A tyrosine on a helix of the target marks one side of this binding site, a patch of aromatic rings, aspartates and glycine-bearing loops. The target is a cyclophilin-like domain-containing protein from Eubacteriales, and the binder is an 83-residue miniprotein that meets it with a helix, a strand and an adjoining loop. All structures and outcomes here are inferred from computed models rather than measured.

Target sequence: MGTKIQLHFGDTVISATLNDSTAAKEFLKRLPCTIHASRYDFDICGVLEKPLPRIKEEMVTGWHNGDISFDGTYFTIIFGHEEESASYGQYANLGAVDCPMSQMEELHGSYDILIELA

Starting binder, our initial lead: MLDWELPIVELDDNVFQVTEVIEEDGKPYLRAEFYLEDEDGELVELPIVVTLRLPSPTREDVDQAVHLAYREGRKYWTKLEKQ

Predicted complex (target, then binder):
């Protein structure tokens, strides 16, 4: 059972669940926080100024759609192309959004995402 | 000329993306080169170069290109790492 959080993309609130990884636990300590991120083809991604720990044993190859990940520089919510995701290497997985991918697909442009405990 | 510094982006422990905006035949491009920091702290250029056409040299288009080049670079690094 993971920790429930909310991400505010302007007036749109999206629920997510953080897992028990070292990266997720560190991220939880930082809440509430704001991350500047932009929409790309199949993710919403921004630079995370204070990196999260990347524990070798906790790294995940690729992603499942909806995963919240940290790759060493970018905080990213990735909602497409999970079938090819292994070709992109390894990520610290923090958890996943709880919404359907169609809701993620509606987000466009850039956001200062307010992230807080639910 | 950009009003801001392009970030150095880490792909893995000791592997870094360095980007710049270049111009060829009057057209802007984003060029990304990738480096490994060796045991002595020296940067060694990896055989990974990504060059993307920019629609414009605006911050929005440059930032998008930096992200796309990074993602492509991860694919090449992943292939090299498996050797």

With leucine in place of the binder's Lys75, predicted affinity for the target falls sharply. In the starting design, this helix lysine rests against the target's Tyr88. Leucine is greasier, but the model cannot place the variant reliably, so lysine's longer reach or charged tip may matter.

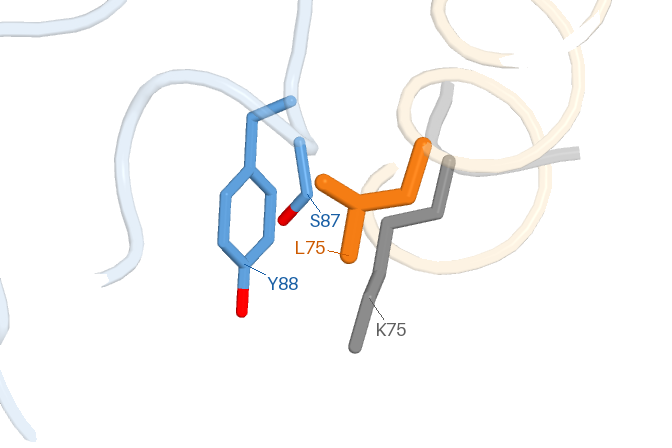
Leucine in place of Lys75, overlaid on the earlier pose near the target's Ser87 and Tyr88, with the old side chain gray, the new one orange and target residues blue. Throughout, dashed lines are the polar contacts of just the one model drawn; the text follows the consensus of the predictions, so the two can differ.

Alanine in place of Asp63, on the same binder helix, is predicted to destabilize the complex. The aspartate only grazes the target's Tyr40, yet without it the docking becomes uncertain. So faint a contact does not explain the loss.

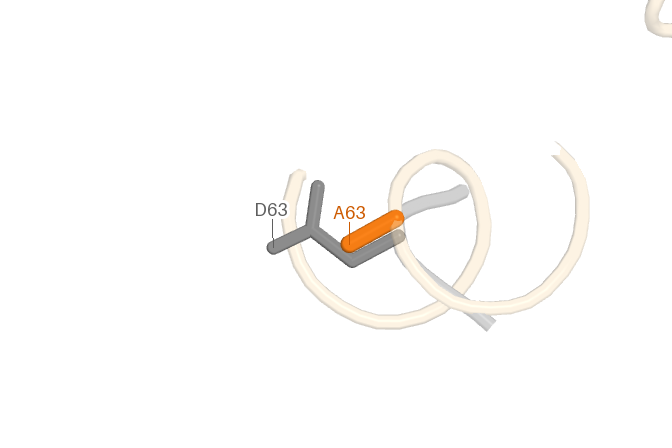
Alanine in place of Asp63, with no target residue close enough to draw.

When glutamate stands in place of the binder's Arg71, modelled binding goes far down. Arginine lies against the target's Phe42 and Tyr88 and forms a salt bridge with its Asp43. The variant finds no dependable pose, probably because a negative charge now faces that aspartate.

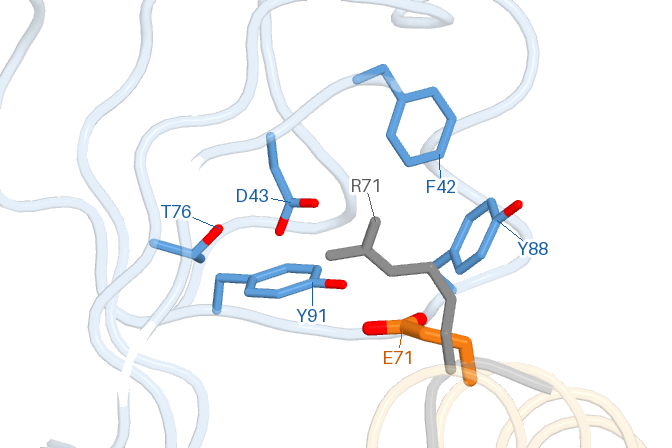
Glutamate in place of Arg71, overlaid on the earlier pose near the target's Phe42, Asp43, Thr76, Tyr88 and Tyr91.

Glutamine in place of the binder's Thr78 ranks below the current lead in the predictions. Threonine nestles against the target's Gly89 and hydrogen-bonds to its backbone. Glutamine is polar too, but may be too long for such close quarters, and its variant has no settled placement.

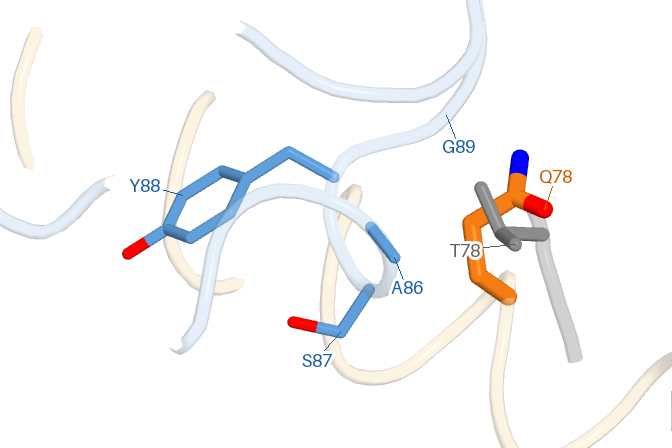
Glutamine in place of Thr78, beside the target's Ala86, Ser87, Tyr88 and Gly89.

With methionine in place of His67 and phenylalanine in place of Tyr70, both on the binder helix, predicted affinity stays about where it was. Methionine keeps histidine's packing on the target's Tyr40 and Cys45 and reaches its Tyr74, but gives up a hydrogen bond to Asp43. Phenylalanine still lies against the target's Asp71 and Tyr74, without the hydroxyl that bonded to Asp71. The binder's Leu68 also meets the target's Tyr40. Added packing may offset the lost bonds, and the starting design remains the lead.

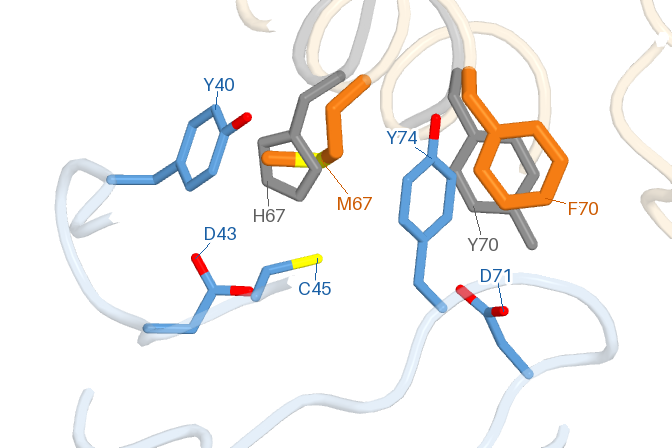
Methionine in place of His67 and phenylalanine in place of Tyr70, among the target's Tyr40, Asp43, Cys45, Asp71 and Tyr74.

Phenylalanine in place of the binder's Arg74 strongly destabilizes the modelled complex. This helix arginine hydrogen-bonds to the backbone of the target's Tyr88 and Gln90 while leaning on Tyr91. A phenyl ring cannot supply those bonds, which may be why no convincing pose emerges.

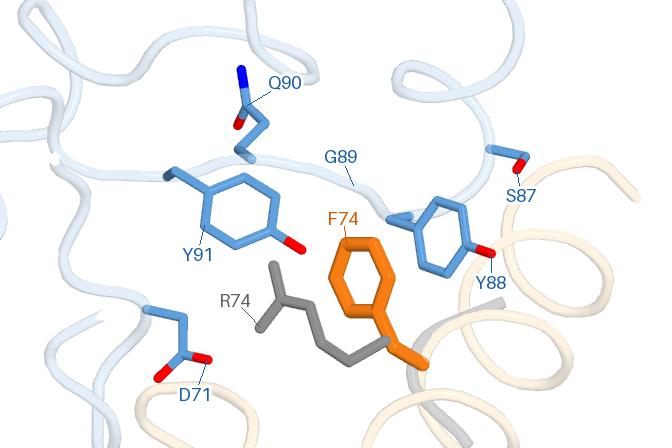
Phenylalanine in place of Arg74, overlaid on the earlier pose near the target's Asp71 and its Ser87 to Tyr91 stretch.

When lysine stands in place of the binder's Arg74, predicted binding goes far up. Lysine preserves the backbone bonds and the Tyr91 contact, and adds packing against the target's Tyr88. Its compact charged tip may fit this turn of backbone better than arginine's broad one. Elsewhere, the binder's Gln64 gains a bond to the target's Arg39 backbone, while its Asp12 loses a salt bridge to the target's Arg54. This variant becomes the current lead.

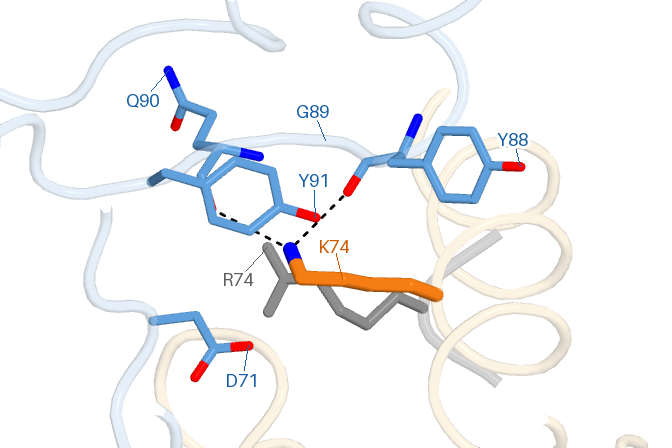
Lysine in place of Arg74, beside the target's Asp71, Tyr88, Gly89, Gln90 and Tyr91.

Tyrosine in place of the binder's His67, together with phenylalanine in place of its Tyr70, ranks above the current lead in the predictions. Tyrosine spreads across the target's Tyr40, Asp43, Cys45 and Tyr74 and, unlike methionine, keeps the hydrogen bond to Asp43. Phenylalanine again forfeits the bond to the target's Asp71, but now also touches Gly72. Farther off, the binder's Glu60 bonds to the target's Ser110, and Asp12 takes over from Glu10 as a partner of the target's Arg54. Combining packing with a polar bond at position 67 plausibly helps, though neither edit is tested alone. Both carry forward.

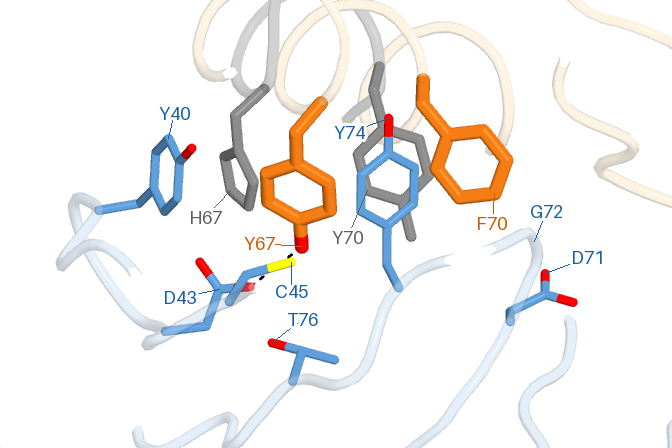
Tyrosine in place of His67 and phenylalanine in place of Tyr70, among the target's Tyr40, Asp43, Cys45, Asp71, Gly72, Tyr74 and Thr76.

With leucine in place of the binder's Lys75, now on this updated lead, expected affinity falls steeply. The lysine still lies on the target's Tyr88, and replacing it again leaves the pose unresolved. The changes nearby do not appear to make it dispensable.

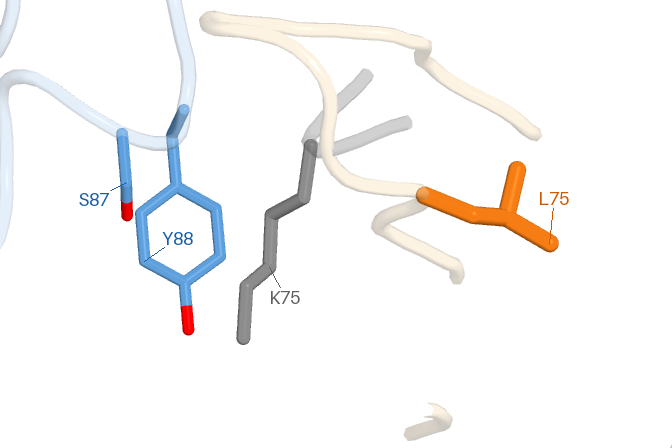
Leucine in place of Lys75, overlaid on the lead's pose near the target's Ser87 and Tyr88.

Leucine in place of Glu10, on the binder's first strand, destabilizes the computed complex. In the current lead, the glutamate just brushes the target's Gly72. The variant has a backbone hydrogen bond from position 10 to the target's Thr73, but the binder's Val9 and Phe70 lose touch with Gly72, and its Gln64 no longer packs on the target's Ser38. Other contacts form, so this reshuffling offers no clear explanation.

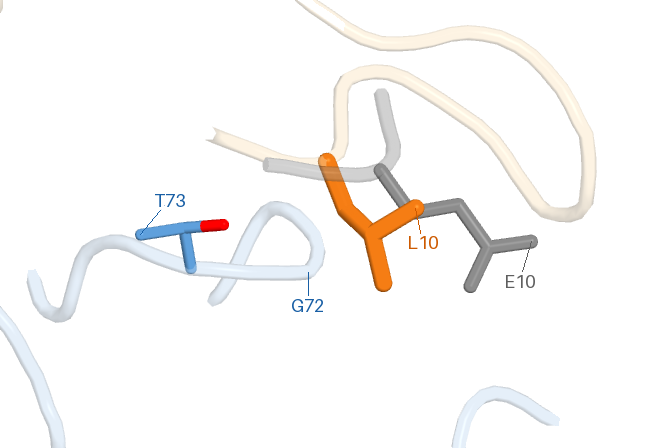
Leucine in place of Glu10, beside the target's Gly72 and Thr73.

When the binder has both leucine in place of Glu10 and alanine in place of Phe34, modelled binding goes far down. Phe34, on the third strand, has no lasting contact with the target, yet this variant cannot be docked with confidence. Since the leucine alone costs less, removing the ring probably adds damage, perhaps by loosening the binder's own fold.

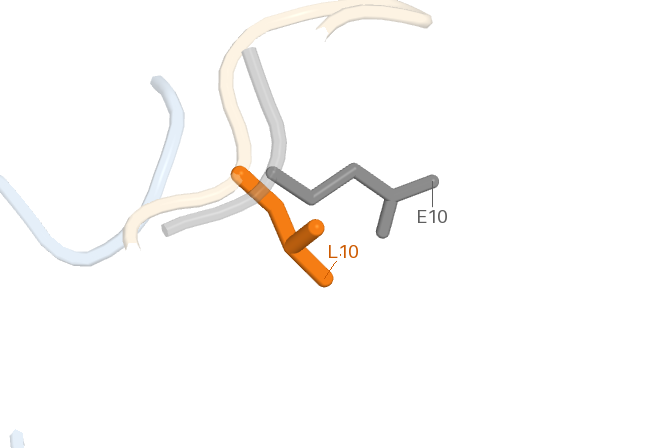
Leucine in place of Glu10 in the double variant, overlaid on the lead's pose, with no target residue close enough to draw.

Valine in place of the binder's Thr78 ranks far below the current lead in the predictions. Threonine now sits against the target's Ser87 as well as Gly89, still bonding to the glycine's backbone. Valine has nearly the same shape but no hydroxyl, and gives no trustworthy pose. Together with the glutamine result, this suggests that the spot needs a side chain both short and polar.

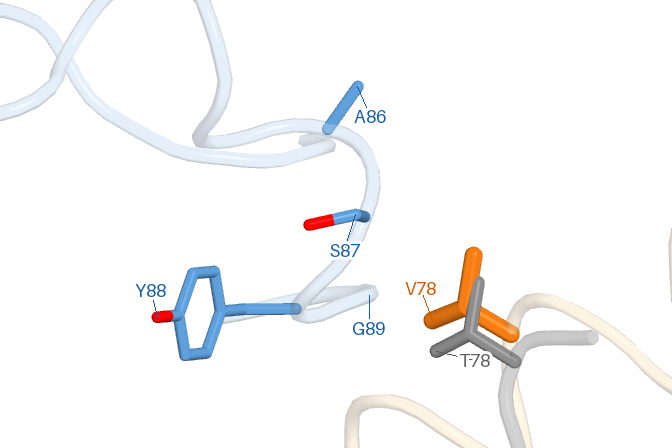
Valine in place of Thr78, overlaid on the lead's pose near the target's Ala86, Ser87, Tyr88 and Gly89.

With glycine in place of the binder's Lys74, predicted affinity drops sharply. By now the lysine forms a salt bridge with the target's Asp71, besides its backbone bonds and its packing on Tyr88 and Tyr91. Glycine removes the entire side chain and may also weaken the helix, and the binder's placement becomes uncertain.

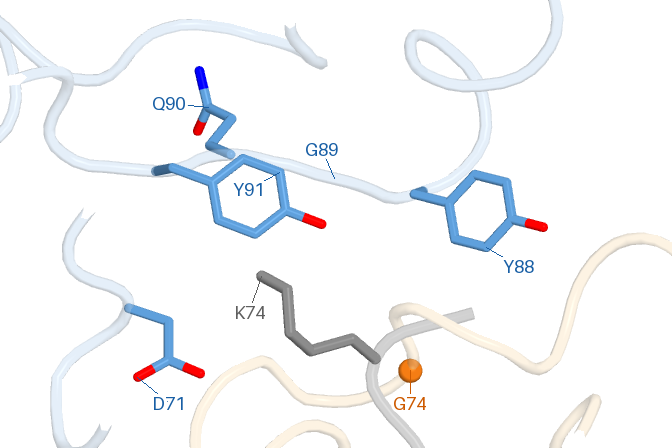
Glycine in place of Lys74, beside the target's Asp71, Tyr88, Gly89, Gln90 and Tyr91.

Lysine in place of Leu11, on the binder's first strand, is predicted to destabilize the complex severely. Leucine only skims the target's Arg54 and Asp71, too little to account for the loss of a reliable pose. The new charge might disturb the binder's own packing or repel that arginine.

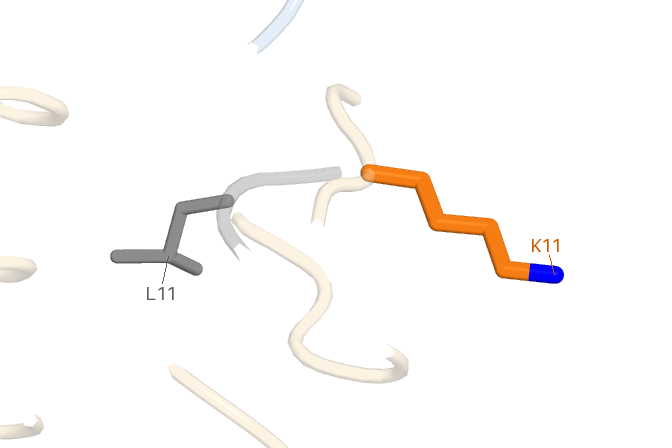
Lysine in place of Leu11, overlaid on the lead's pose, with no target residue close enough to draw.

When tyrosine stands in place of Phe16, on the binder's second strand, computed binding goes up. Neither ring makes a consistent contact with the target, so the interface does not explain the gain, and any effect of the added hydroxyl is presumably indirect. This variant becomes the current lead.

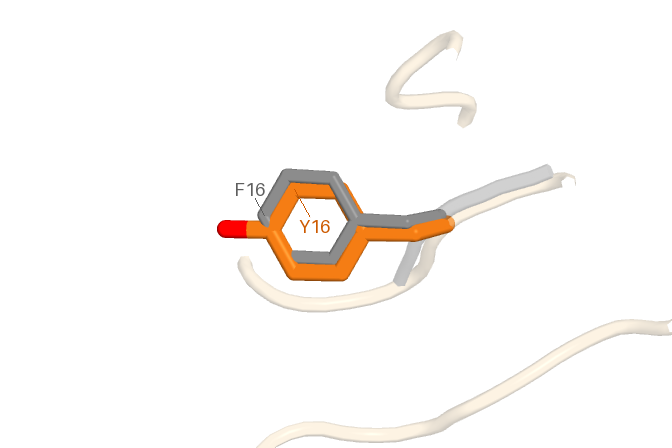
Tyrosine in place of Phe16, with no target residue close enough to draw.

Aspartate in place of the binder's Val9 ranks far below the current lead in the predictions. This strand valine rests on the target's Gly72 and Thr73. Aspartate likely pays a price for burying its charge against that loop, and the model settles on no firm arrangement.

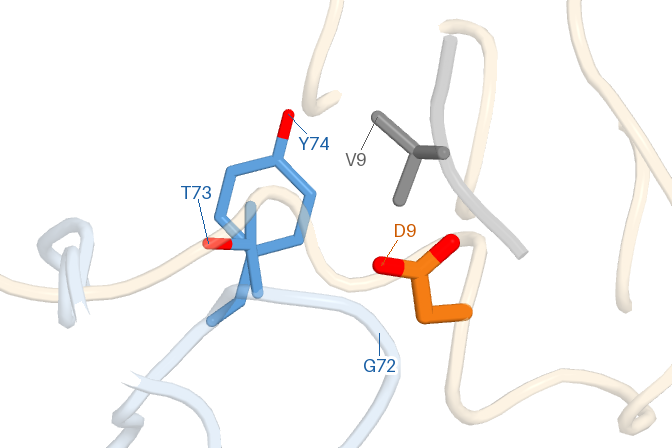
Aspartate in place of Val9, overlaid on the lead's pose near the target's Gly72, Thr73 and Tyr74.

The best design overall carries tyrosine in place of Phe16, tyrosine in place of His67, phenylalanine in place of Tyr70 and lysine in place of Arg74. It is predicted to bind far better than the start, with a confidently modelled interface.

Final binder: MLDWELPIVELDDNVYQVTEVIEEDGKPYLRAEFYLEDEDGELVELPIVVTLRLPSPTREDVDQAVYLAFREGKKYWTKLEKQ

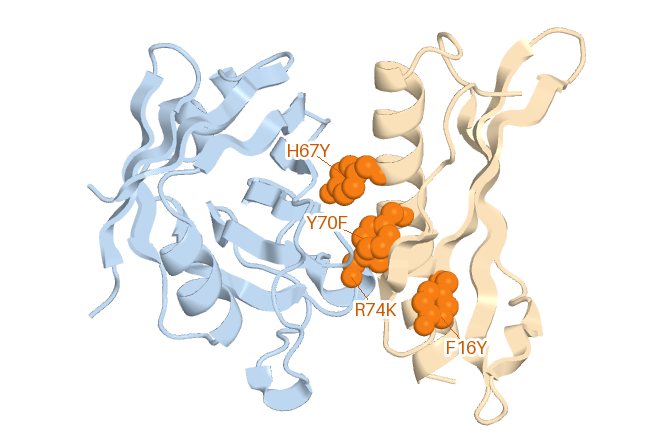
The whole final complex, with the target pale blue, the binder pale orange and the side chains that differ from the start as orange spheres.

For this target, the predictions favor a binder helix with long, positively charged side chains around the target's Tyr88. Arg71 pairs with the target's Asp41 and Asp43, Lys74 reaches its Asp71 and the backbone of Tyr88 and Gln90, and Lys75 lies along its Tyr88. Binder position 78 suits a small hydroxyl-bearing residue facing the target's Gly89. Tyrosine at 67 and phenylalanine at 70 are favored as a pair, covering the target's Tyr40, Cys45 and Tyr74 while the tyrosine bonds to Asp43.

At the other edge, the best model sets the binder's Val9 against the target's Gly72 and Thr73, with its Asp12 and Asp13 meeting the target's Arg54. Despite little or no contact, the predictions also favor keeping the binder's Glu10, Leu11, Asp63 and probably Phe34, with tyrosine at 16. They disfavor an acid at 9 or 71, phenylalanine or glycine at 74, leucine at 75, and a longer or nonpolar side chain at 78.